Researcher: The target is bleomycin resistance protein: MHLARAIPIIRIFSEQKAREFYVDFLGFTVEWEHRFDENFPLYAQVRRSDLILHLSEHHGDATPGSTIFVPMHDIDALHAELQRKDYKYGKPGVETLPWGRVLETVDPFGNRIRFCESPKGE

The starting nanobody, numbered sequentially along its chain, is: EVQLVESGGGLVQPGRSLTLSCAASGSVSSFNPAGWYRQAPGKQRELVAAILRGDTYYADSVKGRFTISRDNAKNSIYLQMNSLRPEDTALYYCARVRRGEGLEYYWGQGTQVTVSS

Modelled complex:
Amino acid sequence: MHLARAIPIIRIFSEQKAREFYVDFLGFTVEWEHRFDENFPLYAQVRRSDLILHLSEHHGDATPGSTIFVPMHDIDALHAELQRKDYKYGKPGVETLPWGRVLETVDPFGNRIRFCESPKGE
Amino acid sequence: EVQLVESGGGLVQPGRSLTLSCAASGSVSSFNPAGWYRQAPGKQRELVAAILRGDTYYADSVKGRFTISRDNAKNSIYLQMNSLRPEDTALYYCARVRRGEGLEYYWGQGTQVTVSS
């Protein structure tokens, strides 16, 4: 039996605000979108590098206020990228903790992504 | 691969009812999400009803008249169609939607519903 990578399902409430955060700010690309009809809730797949997320406006798909932990390399490069962008909500910094350097983002709906670069030698 | 087989179509008079069934062959565990679509001659295929978990969705043109349901034990979904109208005449398809790393539809071959006096 082989378990593949997880695809977190993130509860969103606005397509426009989700695009501003995930696409324009965090640099994700939308790979596909699905609606049962044009006025029905959106379900979308977004990707950046090896990270895939599903964004869902469906009531039962996910609880808002979720947190995911994302191991990564080159966290200073990500931090610099985000500092250069014109995102009107707060921009995160990098915090040094015993298990690594952490950059935490919060989307407009209260969902968080904790990007973490492990100490060297891990 | 899952094959979807619709049944229950036919010719009926306006105001009557029909129940459409869609059974999945193979070992696929659920219709989640899944739905019924229809295509009238010369028109685009359109959503009629969809089901995701326990939530149901309906096109405005059928709301209050049609009911989608799912029976996981029989690996089937159903469309109860009441108060049928001539504009409901179409080829009705069931579909299962896979929202994994790719977006994929699995379609049945369709069952004809004709509403005429």
């Amino acid at each position: 039996m082989h378990l593949a990578r997880a695809i977190p399902i993130i509860r969103i409430f606005s397509e426009q605000k989700a695009r501003e955060f995930y696409v324009d700010f965090l640099g994700f690309t939308v790979e596909w979108e699905h609606r049962f009809d044009e006025n029905f809730p959106l379900y979308a797949q977004v990707r950046r590098s090896d990270l895939i997320l599903h964004l869902s406006e469906h009531h039962g798909d996910a609880t808002p206020g979720s947190t995911i932990f994302v191991p990564m390399h080159d966290i200073d490069a990500l931090h610099a990228e985000l500092q250069r962008k014109d995102y009107k909500y707060g921009k995160p910094g990098v915090e040094t903790l015993p298990w690594g350097r952490v950059l935490e983002t919060v989307d407009p709906f209260g969902n968080r992504i904790r990007f973490c670069e492990s100490p060297k030698g891990e | 691969e899952v094959q979807l087989v619709e049944s229950g179509g036919g010719l009926v008079q306006p105001g009557r009812s029909l129940t459409l069934s869609c059974a999945a062959s193979g070992s696929v565990s659920s219709f989640n999400p899944a739905g019924w679509y229809r295509q009238a001659p010369g028109k685009q295929r359109e959503l009629v009803a969809a089901i995701l978990r326990g939530d149901t969705y309906y096109a405005d043109s059928v709301k209050g008249r049609f009911t989608i349901s799912r029976d996981n034990a029989k690996n089937s979904i159903y469309l109860q169609m009441n108060s049928l109208r001539p504009e409901d005449t179409a080829l009705y398809y069931c579909a299962r939607v896979r929202r994994g790393e790719g977006l994929e539809y699995y379609w049945g071959q369709g069952t004809q519903v004709t509403v005429s006096s």

Modeller: Every structure and outcome here comes from comparing computed predictions, with nothing measured.

Researcher: True or false: with Arg99Tyr, the binder is predicted to bind less well than the starting design.

Modeller: False; it is predicted to bind better, and becomes the reference. Both side chains at this CDR3 position lie against the target's Trp32, His34 and Tyr43. Tyrosine trades arginine's hydrogen bond to target His58 and salt bridge to Asp61 for a hydrogen bond to His34. A ring probably suits this aromatic patch better.

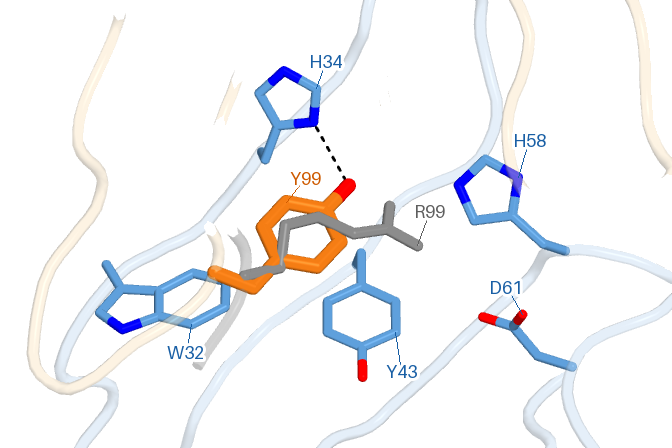
Arg99Tyr, with the old side chain gray, the new one orange, and target Trp32, His34, Tyr43, His58 and Asp61 blue. These views use one predicted model apiece and draw its polar contacts as dashes; only those that persist from model to model count as bonds in the text.

Researcher: After Tyr99Val, is the binder expected to attach better?

Modeller: No, it is expected to attach far less well. No reliable pose emerges, so the new contacts are unknown. Valine is presumably too small to replace the ring against target Trp32, His34 and Tyr43.

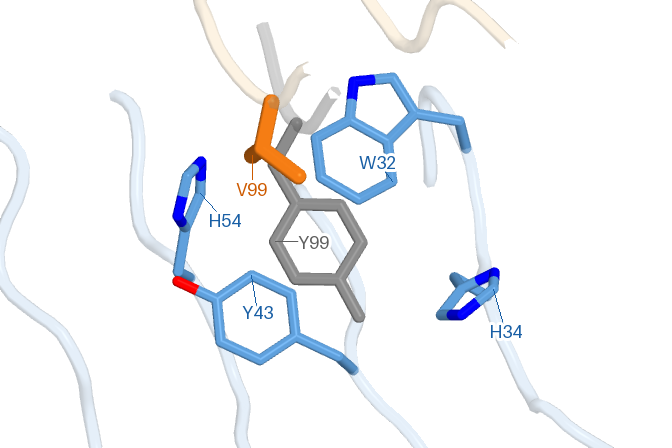
Tyr99Val beside target Trp32, His34, Tyr43 and His54.

Researcher: Should the Gly102Glu mutant be considered a downgrade?

Modeller: No, a predicted upgrade, and the new reference. Both glycine and glutamate at this CDR3 position only graze target Trp32, so the contacts do not explain the gain.

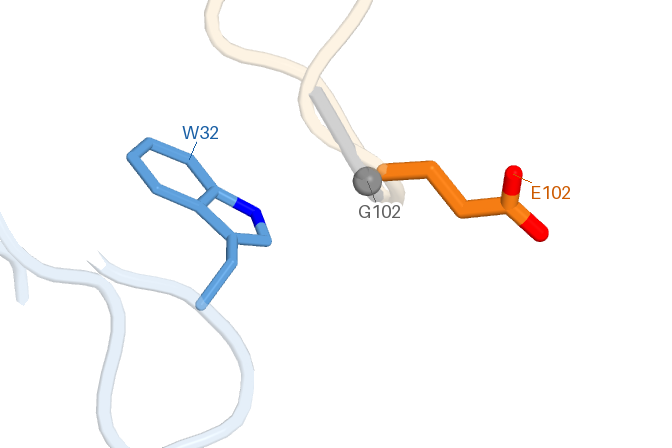
Gly102Glu near target Trp32.

Researcher: True or false: Val97Lys/Glu101Ser weakens predicted binding.

Modeller: True, by a wide margin. In the reference's CDR3, Val97 rests on target His34, and Glu101 makes backbone hydrogen bonds with target Trp32 and Gln45. The mutant cannot be placed with confidence. Burying lysine's charge may be costly, but neither change is tested alone.

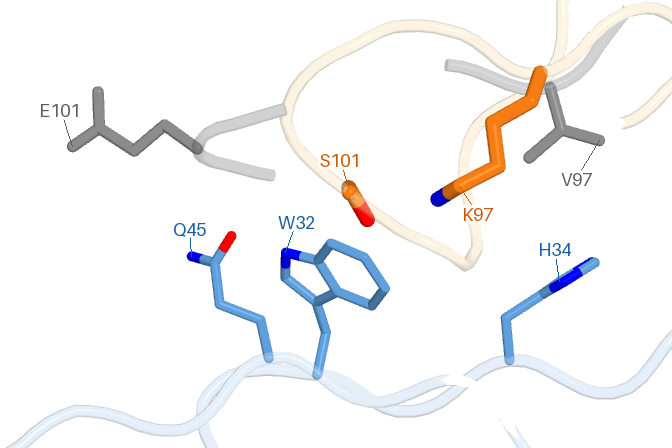
Val97Lys/Glu101Ser laid onto the earlier design's pose, with target Trp32, His34 and Gln45.

Researcher: Does Gly100Ile make the binder attach better in the model?

Modeller: No, modelled attachment is weaker. Glycine in CDR3 forms a backbone hydrogen bond with target Trp32, whereas isoleucine keeps no consistent contact. The loop may need a backbone shape that a branched residue adopts poorly.

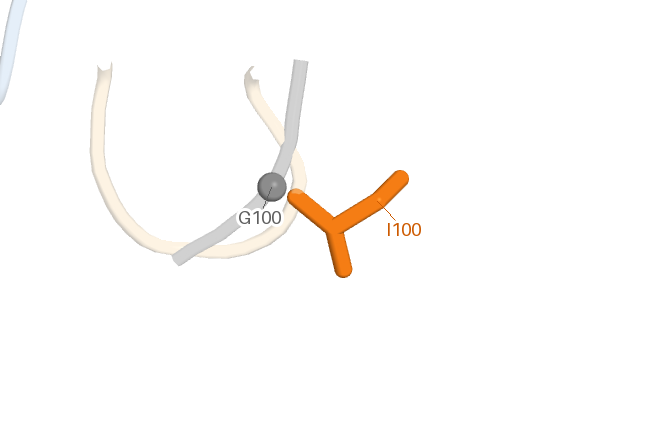
The binder's Gly100Ile change in close-up.

Researcher: Is Gly100Met/Tyr105Gln a step down from the reference?

Modeller: Yes, a large predicted step down. It replaces both that glycine and a CDR3 tyrosine that touches and hydrogen-bonds to target His34. Lost loop flexibility could contribute, but there is no trustworthy pose to inspect, and the two effects cannot be separated.

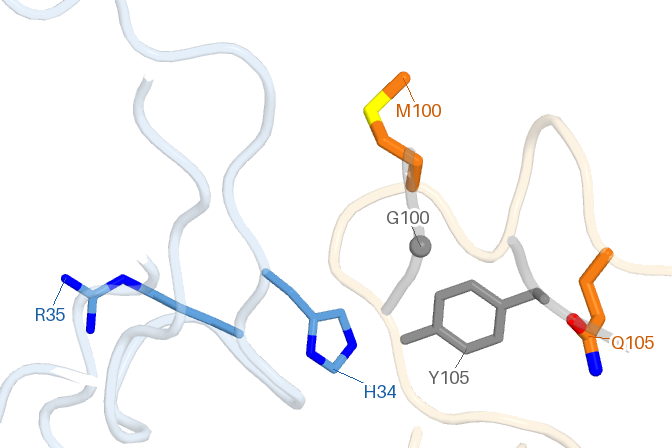
Gly100Met/Tyr105Gln laid onto the earlier design's pose, with target His34 and Arg35.

Researcher: True or false: with Tyr57Gln, predicted binding falls below the reference's.

Modeller: False; it is predicted to bind about as well, and the reference stays. The CDR2 tyrosine covers target Phe36, Phe40, Pro41 and His58, hydrogen-bonding to His58. Glutamine keeps only Phe40 and Pro41, and binder Asp55 loses its hydrogen bond to target Gly60's backbone. Binder Ala50 now reaches target Phe40, perhaps compensating in part.

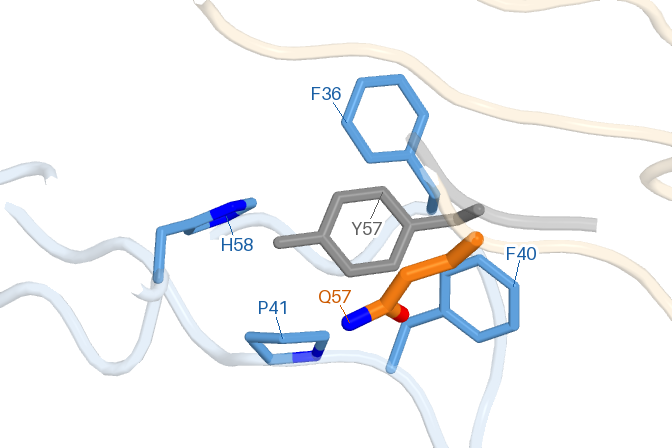
Tyr57Gln among target Phe36, Phe40, Pro41 and His58.

Researcher: Is attachment expected to improve after Tyr105Asn?

Modeller: No, it is expected to be about as before, so tyrosine stays. Asparagine only brushes target His34, giving up the ring's packing and hydrogen bond. Binder Tyr57 also leaves target Phe36, and binder Gly100 loses its bond to target Trp32. The contacts do not explain why this costs so little.

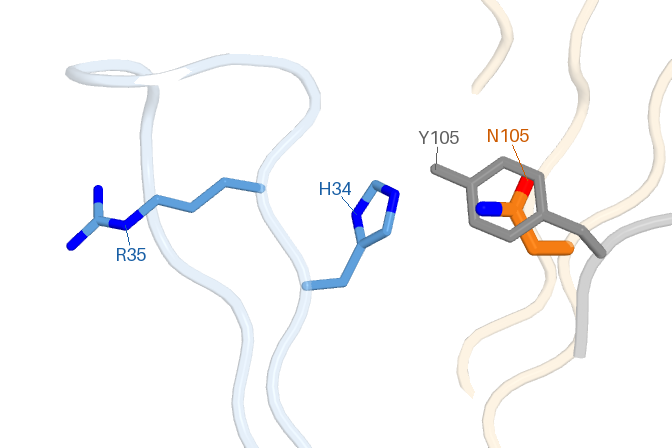
Tyr105Asn beside target His34 and Arg35.

Researcher: Would Leu52Asn count as a downgrade?

Modeller: No, essentially a lateral move in the predictions, and it is not kept. This CDR2 leucine touches target Phe36 and His58; asparagine keeps His58 and hydrogen-bonds to target Asp61. Binder Tyr57 also loses Phe36, while binder Gly100 gains a backbone hydrogen bond to target His54. The polar gains may offset the lost packing.

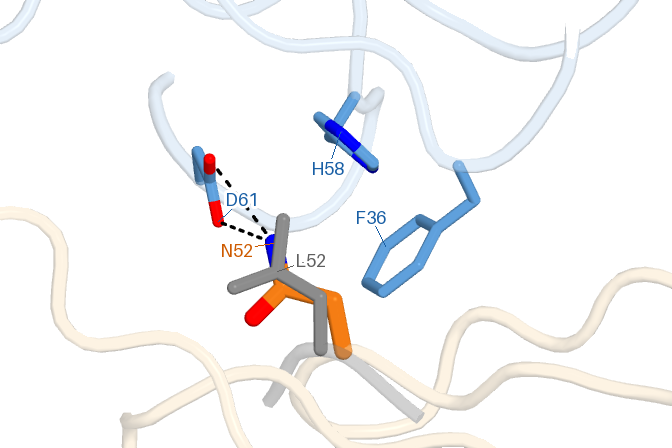
Leu52Asn with target Phe36, His58 and Asp61.

Researcher: True or false: with Leu103Lys, the binder no longer matches the reference in modelled binding.

Modeller: True, it is modelled to bind far less well. Lysine keeps this CDR3 leucine's contacts with target Trp32 and His34 and adds a hydrogen bond to Glu33's backbone. However, binder Leu47, Leu52 and Asp55 lose target Asp37, Phe36 and Gly60, respectively. A flexible, charged chain may seat poorly here, disturbing the wider interface.

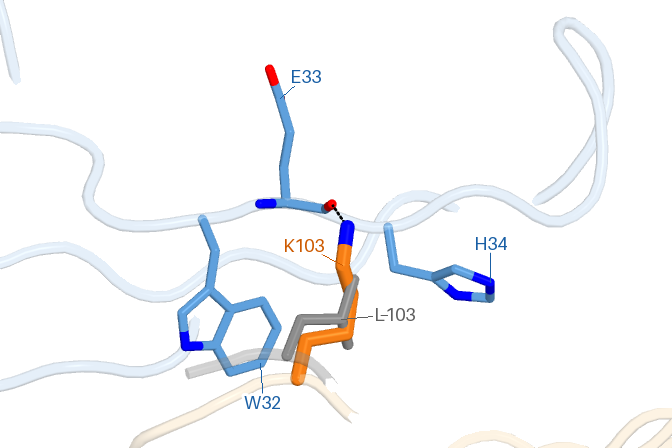
Leu103Lys beside target Trp32, Glu33 and His34.

Researcher: Does Tyr99Phe/Leu103Ile give better predicted attachment?

Modeller: No, it is predicted to attach less well. Both residues keep their packing partners, but phenylalanine lacks tyrosine's hydroxyl, and the hydrogen bond to target His34 disappears. That loss, isoleucine's different shape, or both could be responsible.

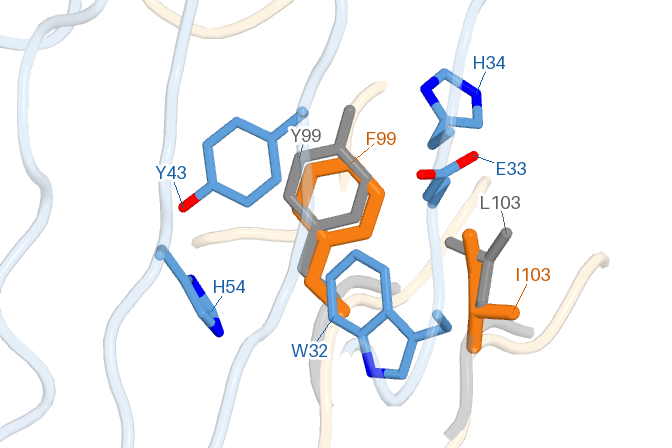
Tyr99Phe/Leu103Ile with target Trp32, Glu33, His34, Tyr43 and His54.

Researcher: Should Gly100Val be considered a downgrade?

Modeller: Yes, a large predicted downgrade. Valine retains glycine's backbone hydrogen bond to target Trp32, so contacts do not account for it. As with isoleucine, I infer that the loop accommodates a bulky side chain poorly here.

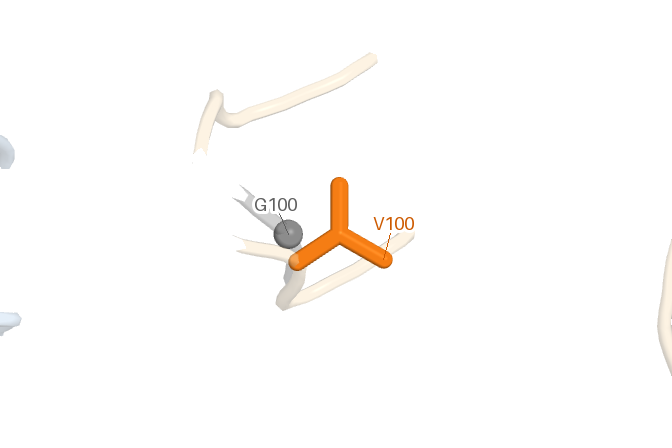
The binder's Gly100Val change in close-up.

Researcher: True or false: Tyr99Val, now in the reference carrying Glu102, lowers predicted binding.

Modeller: True, and again sharply. This time there is a pose: valine touches target Trp32 but loses tyrosine's contacts with His34 and Tyr43. Binder Pro33 picks up target His34, apparently too little to compensate. This suggests that position 99 needs enough reach to span the patch.

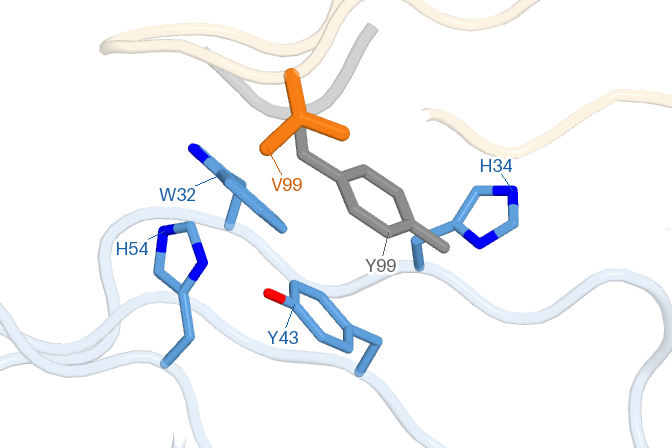
Tyr99Val among target Trp32, His34, Tyr43 and His54.

Researcher: With Leu103Ile alone, is the binder expected to attach better?

Modeller: No, weaker attachment is expected. Isoleucine still meets target Trp32 and His34, but binder Leu47 loses target Asp37. Leucine's shape seems to matter beyond its hydrophobicity. This change could also explain the decline of Tyr99Phe/Leu103Ile, leaving the value of the hydroxyl unsettled.

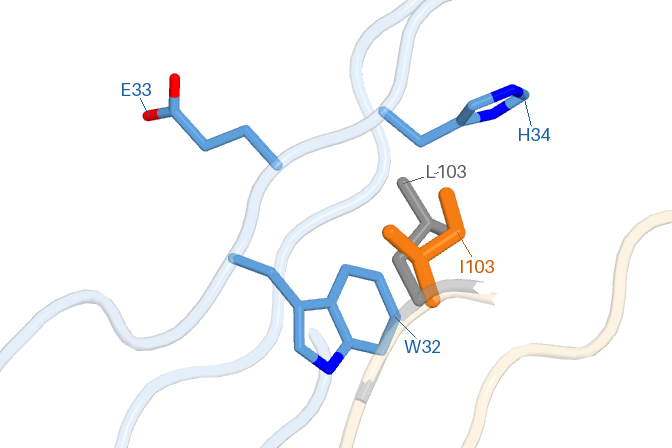
Leu103Ile beside target Trp32, Glu33 and His34.

Researcher: Is the Ala50Phe mutant a downgrade?

Modeller: Yes, a predicted downgrade. This CDR2 alanine touches target Phe36, and phenylalanine adds Phe40 and His58. Binder Val97 gains target Phe36, but binder Leu52 and Tyr57 both lose it, and Tyr57 loses its hydrogen bond to target His58. The large ring probably crowds its neighbours.

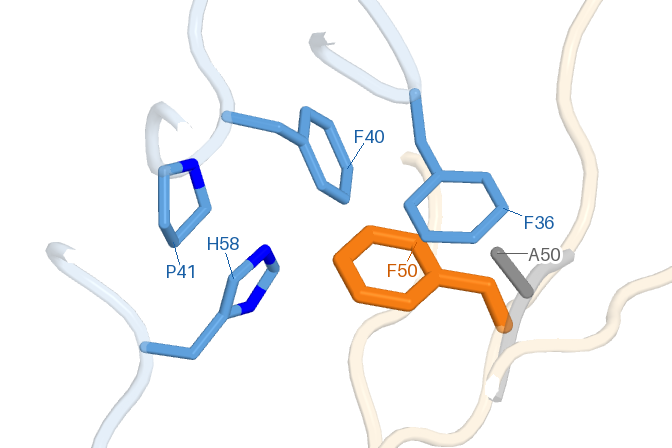
Ala50Phe among target Phe36, Phe40, Pro41 and His58.

Researcher: True or false: Asn32Ser/Val97Ile is predicted to bind less well than the reference.

Modeller: False; predicted binding improves, and this mutant becomes the reference. Isoleucine keeps valine's contact with target His34 and extends to Phe36, while binder Glu101 gains a salt bridge with target Arg47. Binder position 32, in CDR1, has no lasting contact before or after. Better filling at 97 is plausible, though neither change can be credited alone.

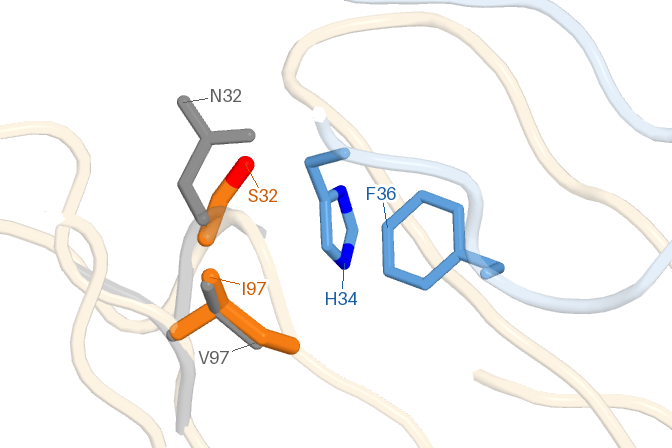
Asn32Ser/Val97Ile with target His34 and Phe36.

Researcher: After Tyr99Arg, which restores the starting residue, is modelled attachment better?

Modeller: No, it is modelled to attach less well. Arginine keeps target Trp32 and Tyr43 and hydrogen-bonds to His34 and His58, but no longer lies against His34. Binder Ile97 also loses target Phe36, and CDR2 sheds contacts with target Gly60 and Asp61. Ring packing again seems worth more than extra polar bonding.

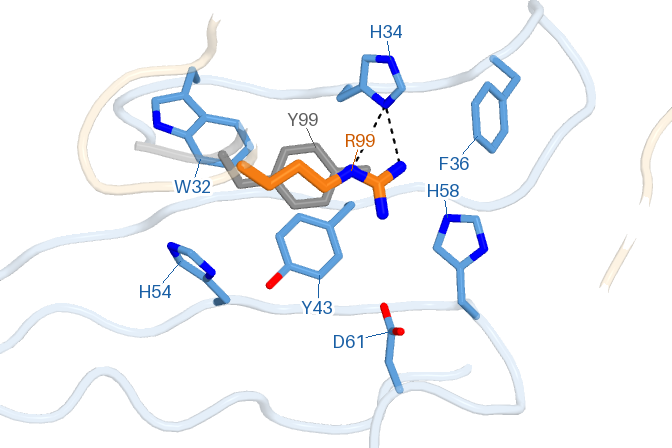
Tyr99Arg with target Trp32, His34, Phe36, Tyr43, His58 and Asp61.

Researcher: Which design is best overall?

Modeller: The one carrying Asn32Ser/Val97Ile/Arg99Tyr/Gly102Glu. It is predicted to bind far better than the start, with moderate confidence in its interface. Its sequence is: EVQLVESGGGLVQPGRSLTLSCAASGSVSSFSPAGWYRQAPGKQRELVAAILRGDTYYADSVKGRFTISRDNAKNSIYLQMNSLRPEDTALYYCARIRYGEELEYYWGQGTQVTVSS

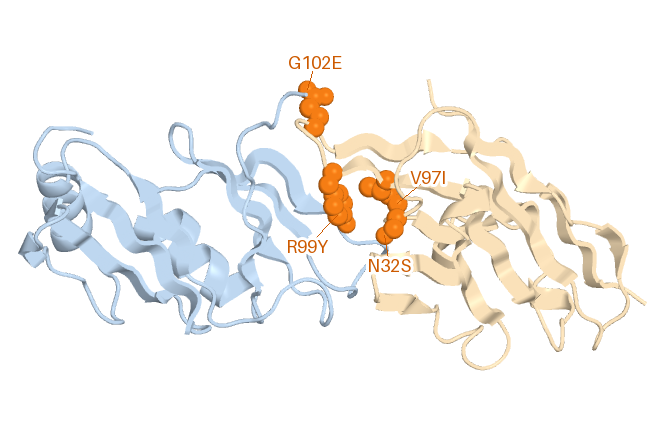
The whole final complex, with the target pale blue, the binder pale orange, and side chains that differ from the start as orange spheres.

Researcher: What does this target want from a binder?

Modeller: The predictions favor a CDR3 fitted closely to the target's Trp32, His34 and Tyr43, with tyrosine at binder position 99, glycine at 100 and leucine at 103. They also favor Glu102, for unclear reasons, and Ile97 together with Ser32. Binder Glu101 supplies backbone hydrogen bonds and a salt bridge to target Arg47.

The target's loop residues Phe36, Phe40 and His58 form another patch, covered by binder Pro33, Leu47, Ala50, Leu52 and Tyr57. Small alanine is favored over phenylalanine at 50, while Asn52, Gln57 and, in CDR3, Asn105 are each tolerated without gain.

The predictions argue against valine or arginine at 99, branched residues at 100, lysine or isoleucine at 103, and the pairs Val97Lys/Glu101Ser and Gly100Met/Tyr105Gln. Overall, they appear to favor side chains that fit the target's rings while leaving neighbouring contacts in place.